Engineer: The target is the mitochondrial glycine cleavage system H protein: MALRMWASSAANALGVSCAPKSHLLPALSLSRCFSTVLDGLKYASSHEWVKHGGSVATIGITDHAQGHLGDVVFAELPEGGAVSAGKPFASVESVKATSDVNSPISGEIVEVNTKLSDSPGLLNSSPYEEGWMVKVKPSNPAELESLMGSKEYTKFCEEEDAH

The starting binder is a nanobody: EVQLVESGGGLVKPGGSLRLSCAASGFTFRIYDMAWFRQAPGKEREFVSAINQYGSTDYADSVKGRFTISRDNAKNSLYLQMNSLRAEDTAVYYCAAGTRLLARLKYQYWGQGTLVTVSS

Computed backbone of the complex, before any changes:
Amino acid sequence: MALRMWASSAANALGVSCAPKSHLLPALSLSRCFSTVLDGLKYASSHEWVKHGGSVATIGITDHAQGHLGDVVFAELPEGGAVSAGKPFASVESVKATSDVNSPISGEIVEVNTKLSDSPGLLNSSPYEEGWMVKVKPSNPAELESLMGSKEYTKFCEEEDAH
Amino acid sequence: EVQLVESGGGLVKPGGSLRLSCAASGFTFRIYDMAWFRQAPGKEREFVSAINQYGSTDYADSVKGRFTISRDNAKNSLYLQMNSLRAEDTAVYYCAAGTRLLARLKYQYWGQGTLVTVSS
């Protein structure tokens, strides 16, 4: 009996992230590739995500953001300190461009993902899991309530792409 | 359909005041960066002021201290209070809405403009 870890093969599909080719549409030509949006996160309109649990919030960039950036070759993360909502805390460099990354919330950095120094491509391959950037103790929890949930963020991405 | 509609322009004497409004529809206003630009006859369009989704504001040096940008997310409206107006403020004023990819801002939607004339 083949013990297939092809669940790991399905995990390869997770890495591709152009996942929902709509299987409700039998047409062979693809018109658009939609990014993955996770339930339970909060989203900024600049395409950062926040996972809050207890007293600490984790911040990263969305699958939408990494897809539009292209392959990330360098990430510059802070050593610590404070972040402010709407202000840069990090920068990323892809083969196409360099961009600062803004914080969706204000607070104090309590952890930095130092793996991104050696493996910046984790922002592309695992934006919601291994590709997290900083963990923050929020100083103004009300800021989280102004961020988008997954349904609102999905609609925003569709509006932005539809022009 | 996205629309940005400016109003409140008109003729005013130097030293006077005007308040411009921009009514927005067709998009989720509260999460967009909003701005005012202006274009005088024969000149290139220039930045006047911006306000981001967090309420942080920015102003061109030529208007700093005289103009105040604000937004009302409940009314989907952007405002520009213009005080101490000068002849060089004469221009068509445009409302703009932008989206970001991380820190990269692009003004995607523009209004038709409202004329402000500052003359004796």

Where does it sit?

Analyst: Its CDR1 lies against target Ser45, Met148, Glu152 and Phe156, and CDR2 reaches the loop at Ala85 and Gly86. CDR3 runs from target Glu160, past Ser46 and the helix bearing Ala65 and His68, to the strand at Ser99 and Asp100. Numbering is sequential along each chain, without an antibody scheme. All structures and binding outcomes here are computed predictions, not measurements.

Engineer: How does T28I+Y54S compare with the start?

Analyst: Predicted affinity falls, so the start remains the incumbent. Binder Thr28 in CDR1 grazes target Glu152 and Glu159, while Tyr54 in CDR2 rests on target Ala85 and Gly86. The altered design has no reliable placement, and neither substitution can be blamed alone.

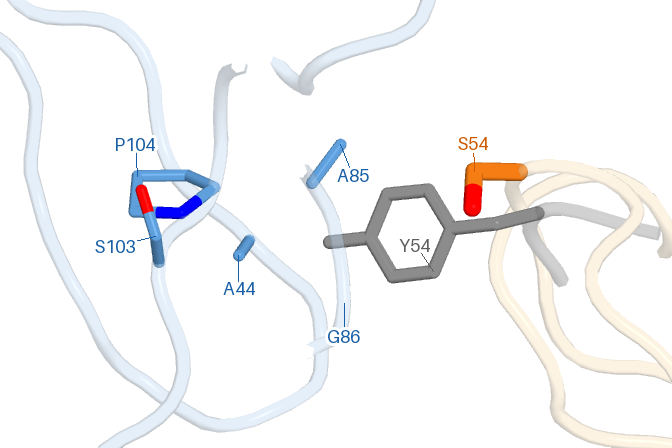
Y54S is shown with the old side chain gray, the new one orange, and target residues including Ala85 and Gly86 blue. Throughout, dashed lines are the polar contacts of just the one model drawn; only those that persist from model to model count as bonds in the text.

Engineer: What about R104N in CDR3?

Analyst: It is predicted to boost binding and becomes the incumbent. Arginine only leans against target Ser99, whereas asparagine hydrogen-bonds to it. A short amide probably suits this polar strand residue better.

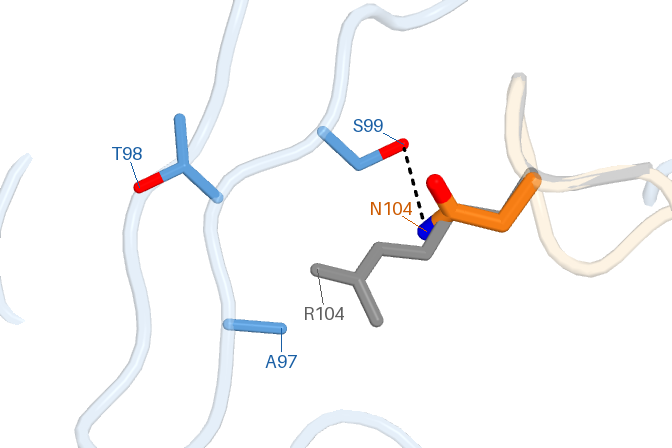
R104N is shown with target Ala97, Thr98 and Ser99.

Engineer: And L101I, in the same loop?

Analyst: Predicted affinity is about level, and leucine stays. Isoleucine keeps target His68 but trades Ala65 for His47, while binder Leu102 picks up Ala65. The hydrophobic packing seems merely redistributed.

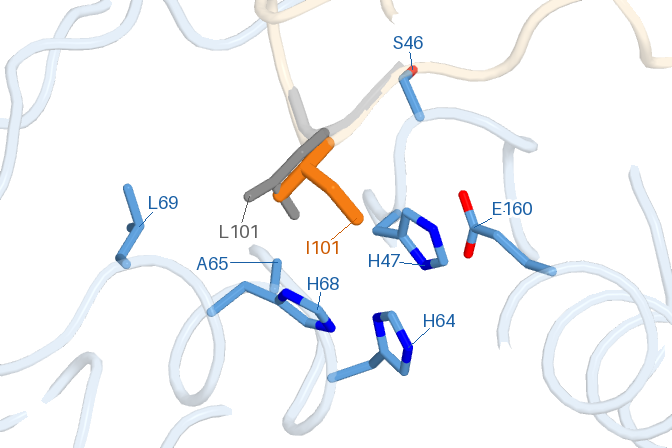
L101I appears among target His47, Ala65 and His68.

Engineer: What does I31N do in CDR1?

Analyst: The calculation favors it, and it is carried forward. Both residues make a backbone hydrogen bond to target Ser45 and lie against Ser45, Met148 and Phe156, so their own contacts don't explain the gain. A new hydrogen bond from binder Thr28 to target Glu159 may contribute.

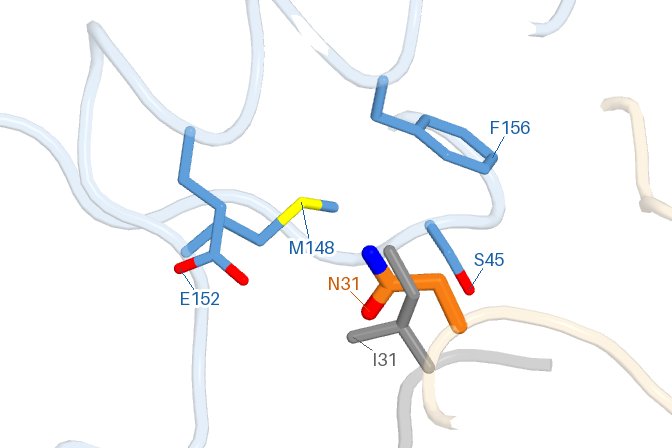
I31N is shown with target Ser45, Met148 and Phe156.

Engineer: How does Y109A fare in CDR3?

Analyst: Predicted binding hardly changes, so the incumbent stands. The tyrosine rests against target His163, and alanine makes no lasting contact. That packing at the target's chain end appears dispensable.

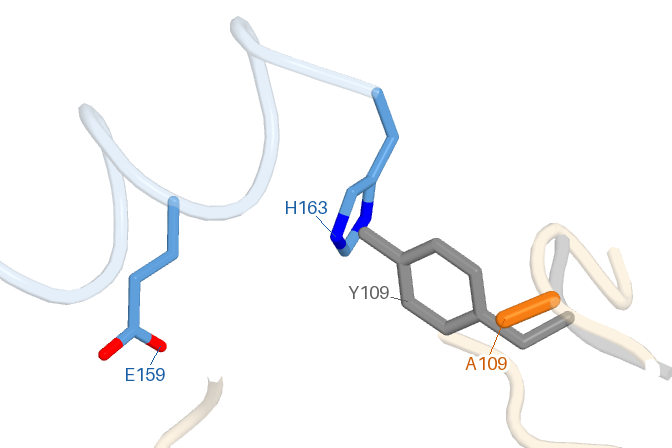
Y109A appears with target Glu159 and His163.

Engineer: What happens with Y54A+L101Y?

Analyst: Predicted affinity falls sharply, and the pair is dropped. Binder Ala54 gives up the packing on target Ala85 and Gly86. Tyr101 hydrogen-bonds to target His64, His68 and Glu160, but the pose shifts and binder Arg30 loses its bond to the target's Ser146 backbone. The missing ring, the added bulk or both could be responsible. Extra hydrogen bonds don't guarantee a better design.

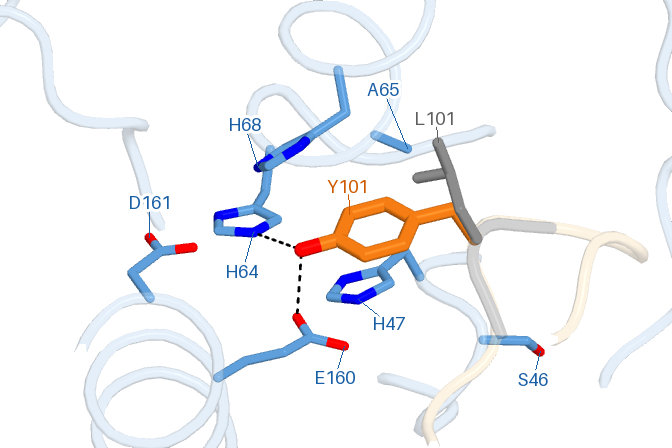
L101Y is shown among target His47, His64, His68 and Glu160.

Engineer: And Q53V+Q108R?

Analyst: Predicted affinity rises, and both join the incumbent. In CDR2, Val53 forfeits glutamine's hydrogen bond to target Ser45. In CDR3, where Gln108 only brushes target Glu160, arginine lies against it and hydrogen-bonds to the backbones of Glu160 and His163. A long, positive donor plausibly suits this acidic helix end, though neither substitution is tested alone.

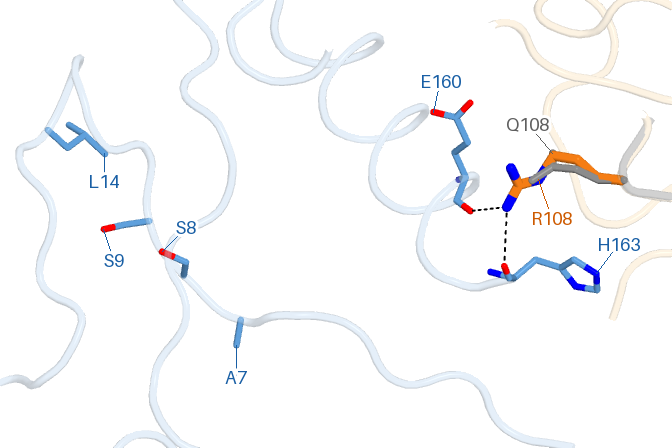
Q108R appears with target residues including Glu160 and His163.

Engineer: What comes of T99R in CDR3?

Analyst: It is predicted to diminish binding, so threonine stays. Thr99 already sits against target Phe156 and Glu160 and hydrogen-bonds to the latter. Arginine makes a salt bridge with Glu160 and a bond to the Phe156 backbone, but binder Tyr109 loses target His163. Since that contact seems dispensable, the cost may lie in accommodating the longer side chain.

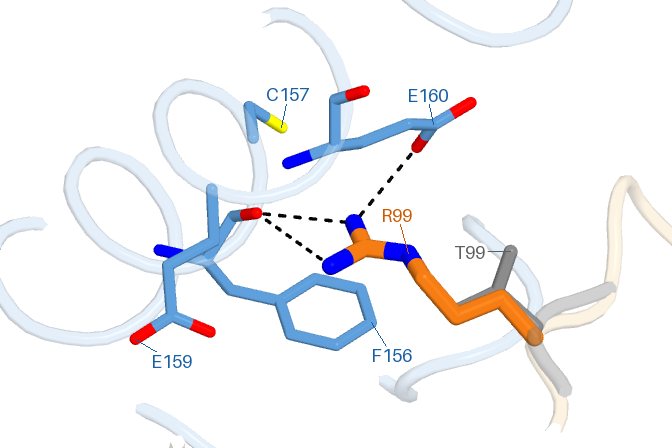
T99R is shown with target Phe156 and Glu160.

Engineer: How about F27R+R108L?

Analyst: The calculation strongly disfavors this design, and it is set aside. In CDR1, Phe27 skims target Glu159; arginine packs there but brings its positive charge near target Lys155, and binder Thr28 loses its bond to Glu159. Leu108 still contacts target His163 but lacks arginine's side-chain donors and loses Glu160. Repulsion and lost bonds may both matter.

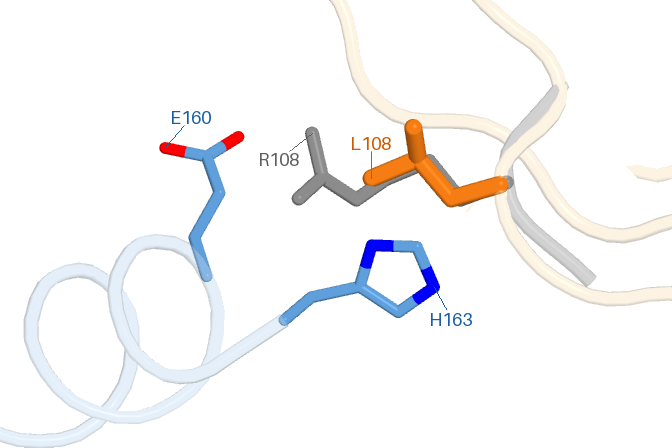
R108L appears beside target Glu160 and His163.

Engineer: What does N104P do?

Analyst: Predicted affinity falls steeply, and asparagine is retained. No dependable pose emerges. Proline cannot reproduce the amide's hydrogen bond to target Ser99, and its ring may distort the neighbouring binder backbone that pairs with the target strand.

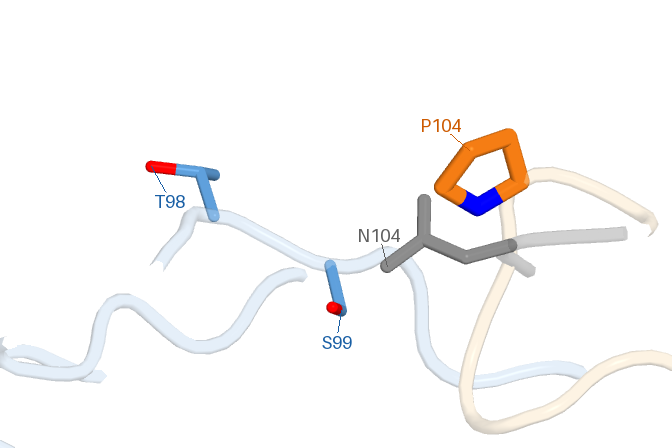
N104P is shown with target Thr98 and Ser99.

Engineer: And R100Y+N104D, both in CDR3?

Analyst: They are predicted to diminish binding greatly, so neither is kept. Tyr100 rests on target Ser46 as arginine does, but Asp104 loses the bond to Ser99. Binder Ala103 gains packing on Ser99 yet loses its backbone pairing with target Asp100, while the binder's Leu101 and Leu102 lose target Ala65 and Ile61, respectively. A negative charge near Asp100 might unsettle the loop, although the tyrosine could share the blame.

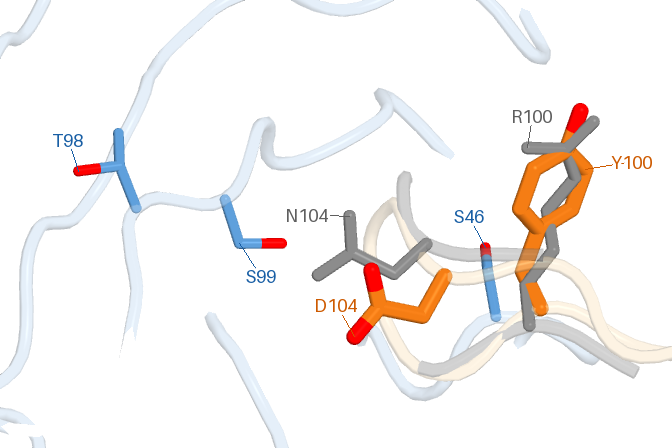
R100Y+N104D appears with target Ser46, Thr98 and Ser99.

Engineer: Where does F27R+Y54Q rank?

Analyst: Far below the incumbent in predicted affinity. Binder Arg27 again approaches the like charge of target Lys155, and Gln54 keeps target Gly86 but loses Ala85. Every design replacing Tyr54 does worse, suggesting that a broad ring suits this small-residue loop, but each carries a second substitution.

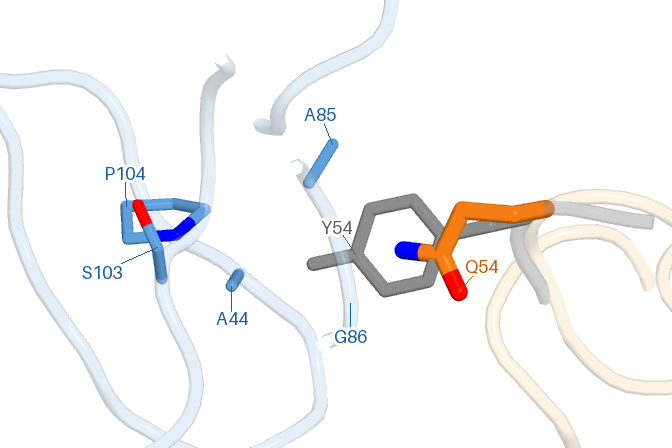
Y54Q is shown with target Ala85, Gly86 and Pro104.

Engineer: What about F27Y+T28Y?

Analyst: The pair is disfavored by the calculation and left behind. Tyr27 finds no stable contact. Tyr28 lies on target Glu152 and Lys155, giving up threonine's backbone and side-chain hydrogen bonds to Glu159. The new packing apparently fails to compensate, though the two effects aren't separated.

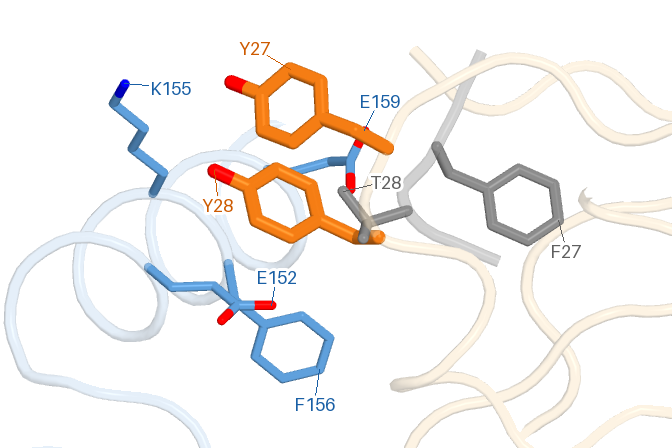
F27Y+T28Y appears with target Glu152, Lys155 and Glu159.

Engineer: How does R30Y fare in CDR1?

Analyst: Predicted affinity holds roughly steady, and arginine stays. Tyrosine loses both the salt bridge to target Glu152 and the bond to the Ser146 backbone, while binder Asn31 regains packing on target Ser45. Perhaps those polar contacts earn little because water competes for them.

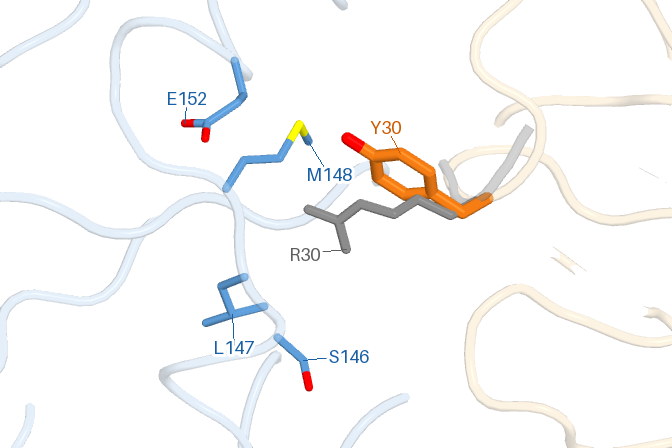
R30Y is shown with target Ser146 and Glu152.

Engineer: And S56W in CDR2?

Analyst: The calculation has no clear preference, so serine remains. It scarcely reaches target Lys87, whereas tryptophan covers Gly86 and Lys87 and hydrogen-bonds to the Ala85 backbone. Binder Tyr54 also gains target Pro104. The contacts don't explain why no benefit follows.

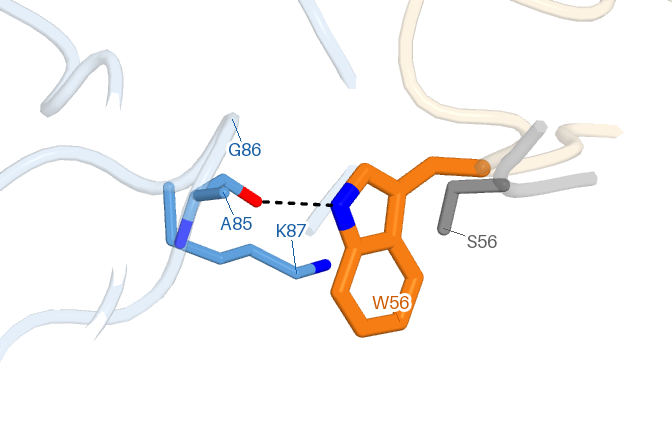
S56W appears with target Ala85, Gly86 and Lys87.

Engineer: What happens with N31I+R100G?

Analyst: Predicted affinity falls a long way, and the incumbent holds. Binder Asn31 contacts target Ser45, Met148 and Phe156, and Arg100 rests on target Ser46, but the new design cannot be placed with confidence. Earlier designs dock with Ile31, so I suspect Gly100, which removes packing and may loosen CDR3. That substitution isn't isolated, however.

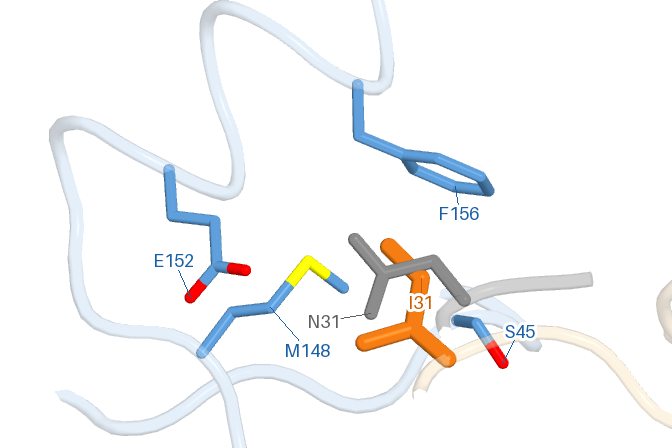
N31I is shown with target Ser45, Met148 and Phe156.

Engineer: Which design is best overall?

Analyst: The one carrying I31N+Q53V+R104N+Q108R, with a confidently modelled interface and predicted binding far better than the start's: EVQLVESGGGLVKPGGSLRLSCAASGFTFRNYDMAWFRQAPGKEREFVSAINVYGSTDYADSVKGRFTISRDNAKNSLYLQMNSLRAEDTAVYYCAAGTRLLANLKYRYWGQGTLVTVSS

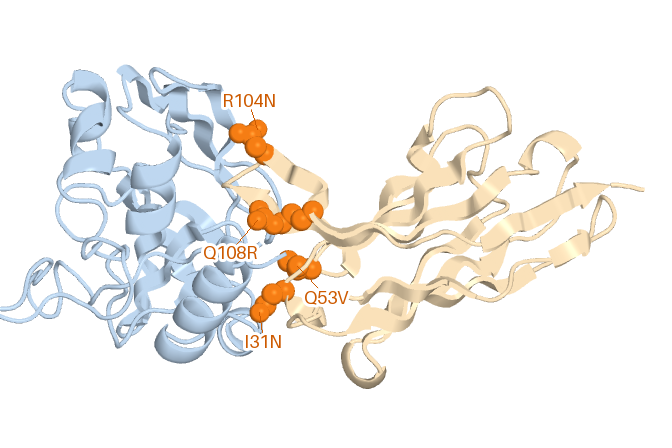
The final complex has the target pale blue, the binder pale orange, and side chains differing from the start as orange spheres.

Engineer: So what does this target want from a binder?

Analyst: The predictions favor a CDR3 whose Leu102 and Ala103 pair backbone to backbone with target Ser46 and Asp100, with aliphatic side chains at binder positions 101 and 102 against target Ile61, Ala65, His68 and Leu69. They prefer a neutral amide at 104 for target Ser99, and compact threonine at 99 and probably arginine at 108 for target Glu160. In the other binder loops they favor Asn31, and apparently Thr28 bonding to target Glu159 and Tyr54 covering target Ala85 and Gly86.

Binder positions 30, 56 and 109 tolerate the substitutions tried. The calculation disfavors Pro104 and Arg99 and, on evidence from paired substitutions only, positive charge near target Lys155, or Gly100, Tyr101 or Asp104 in the binder.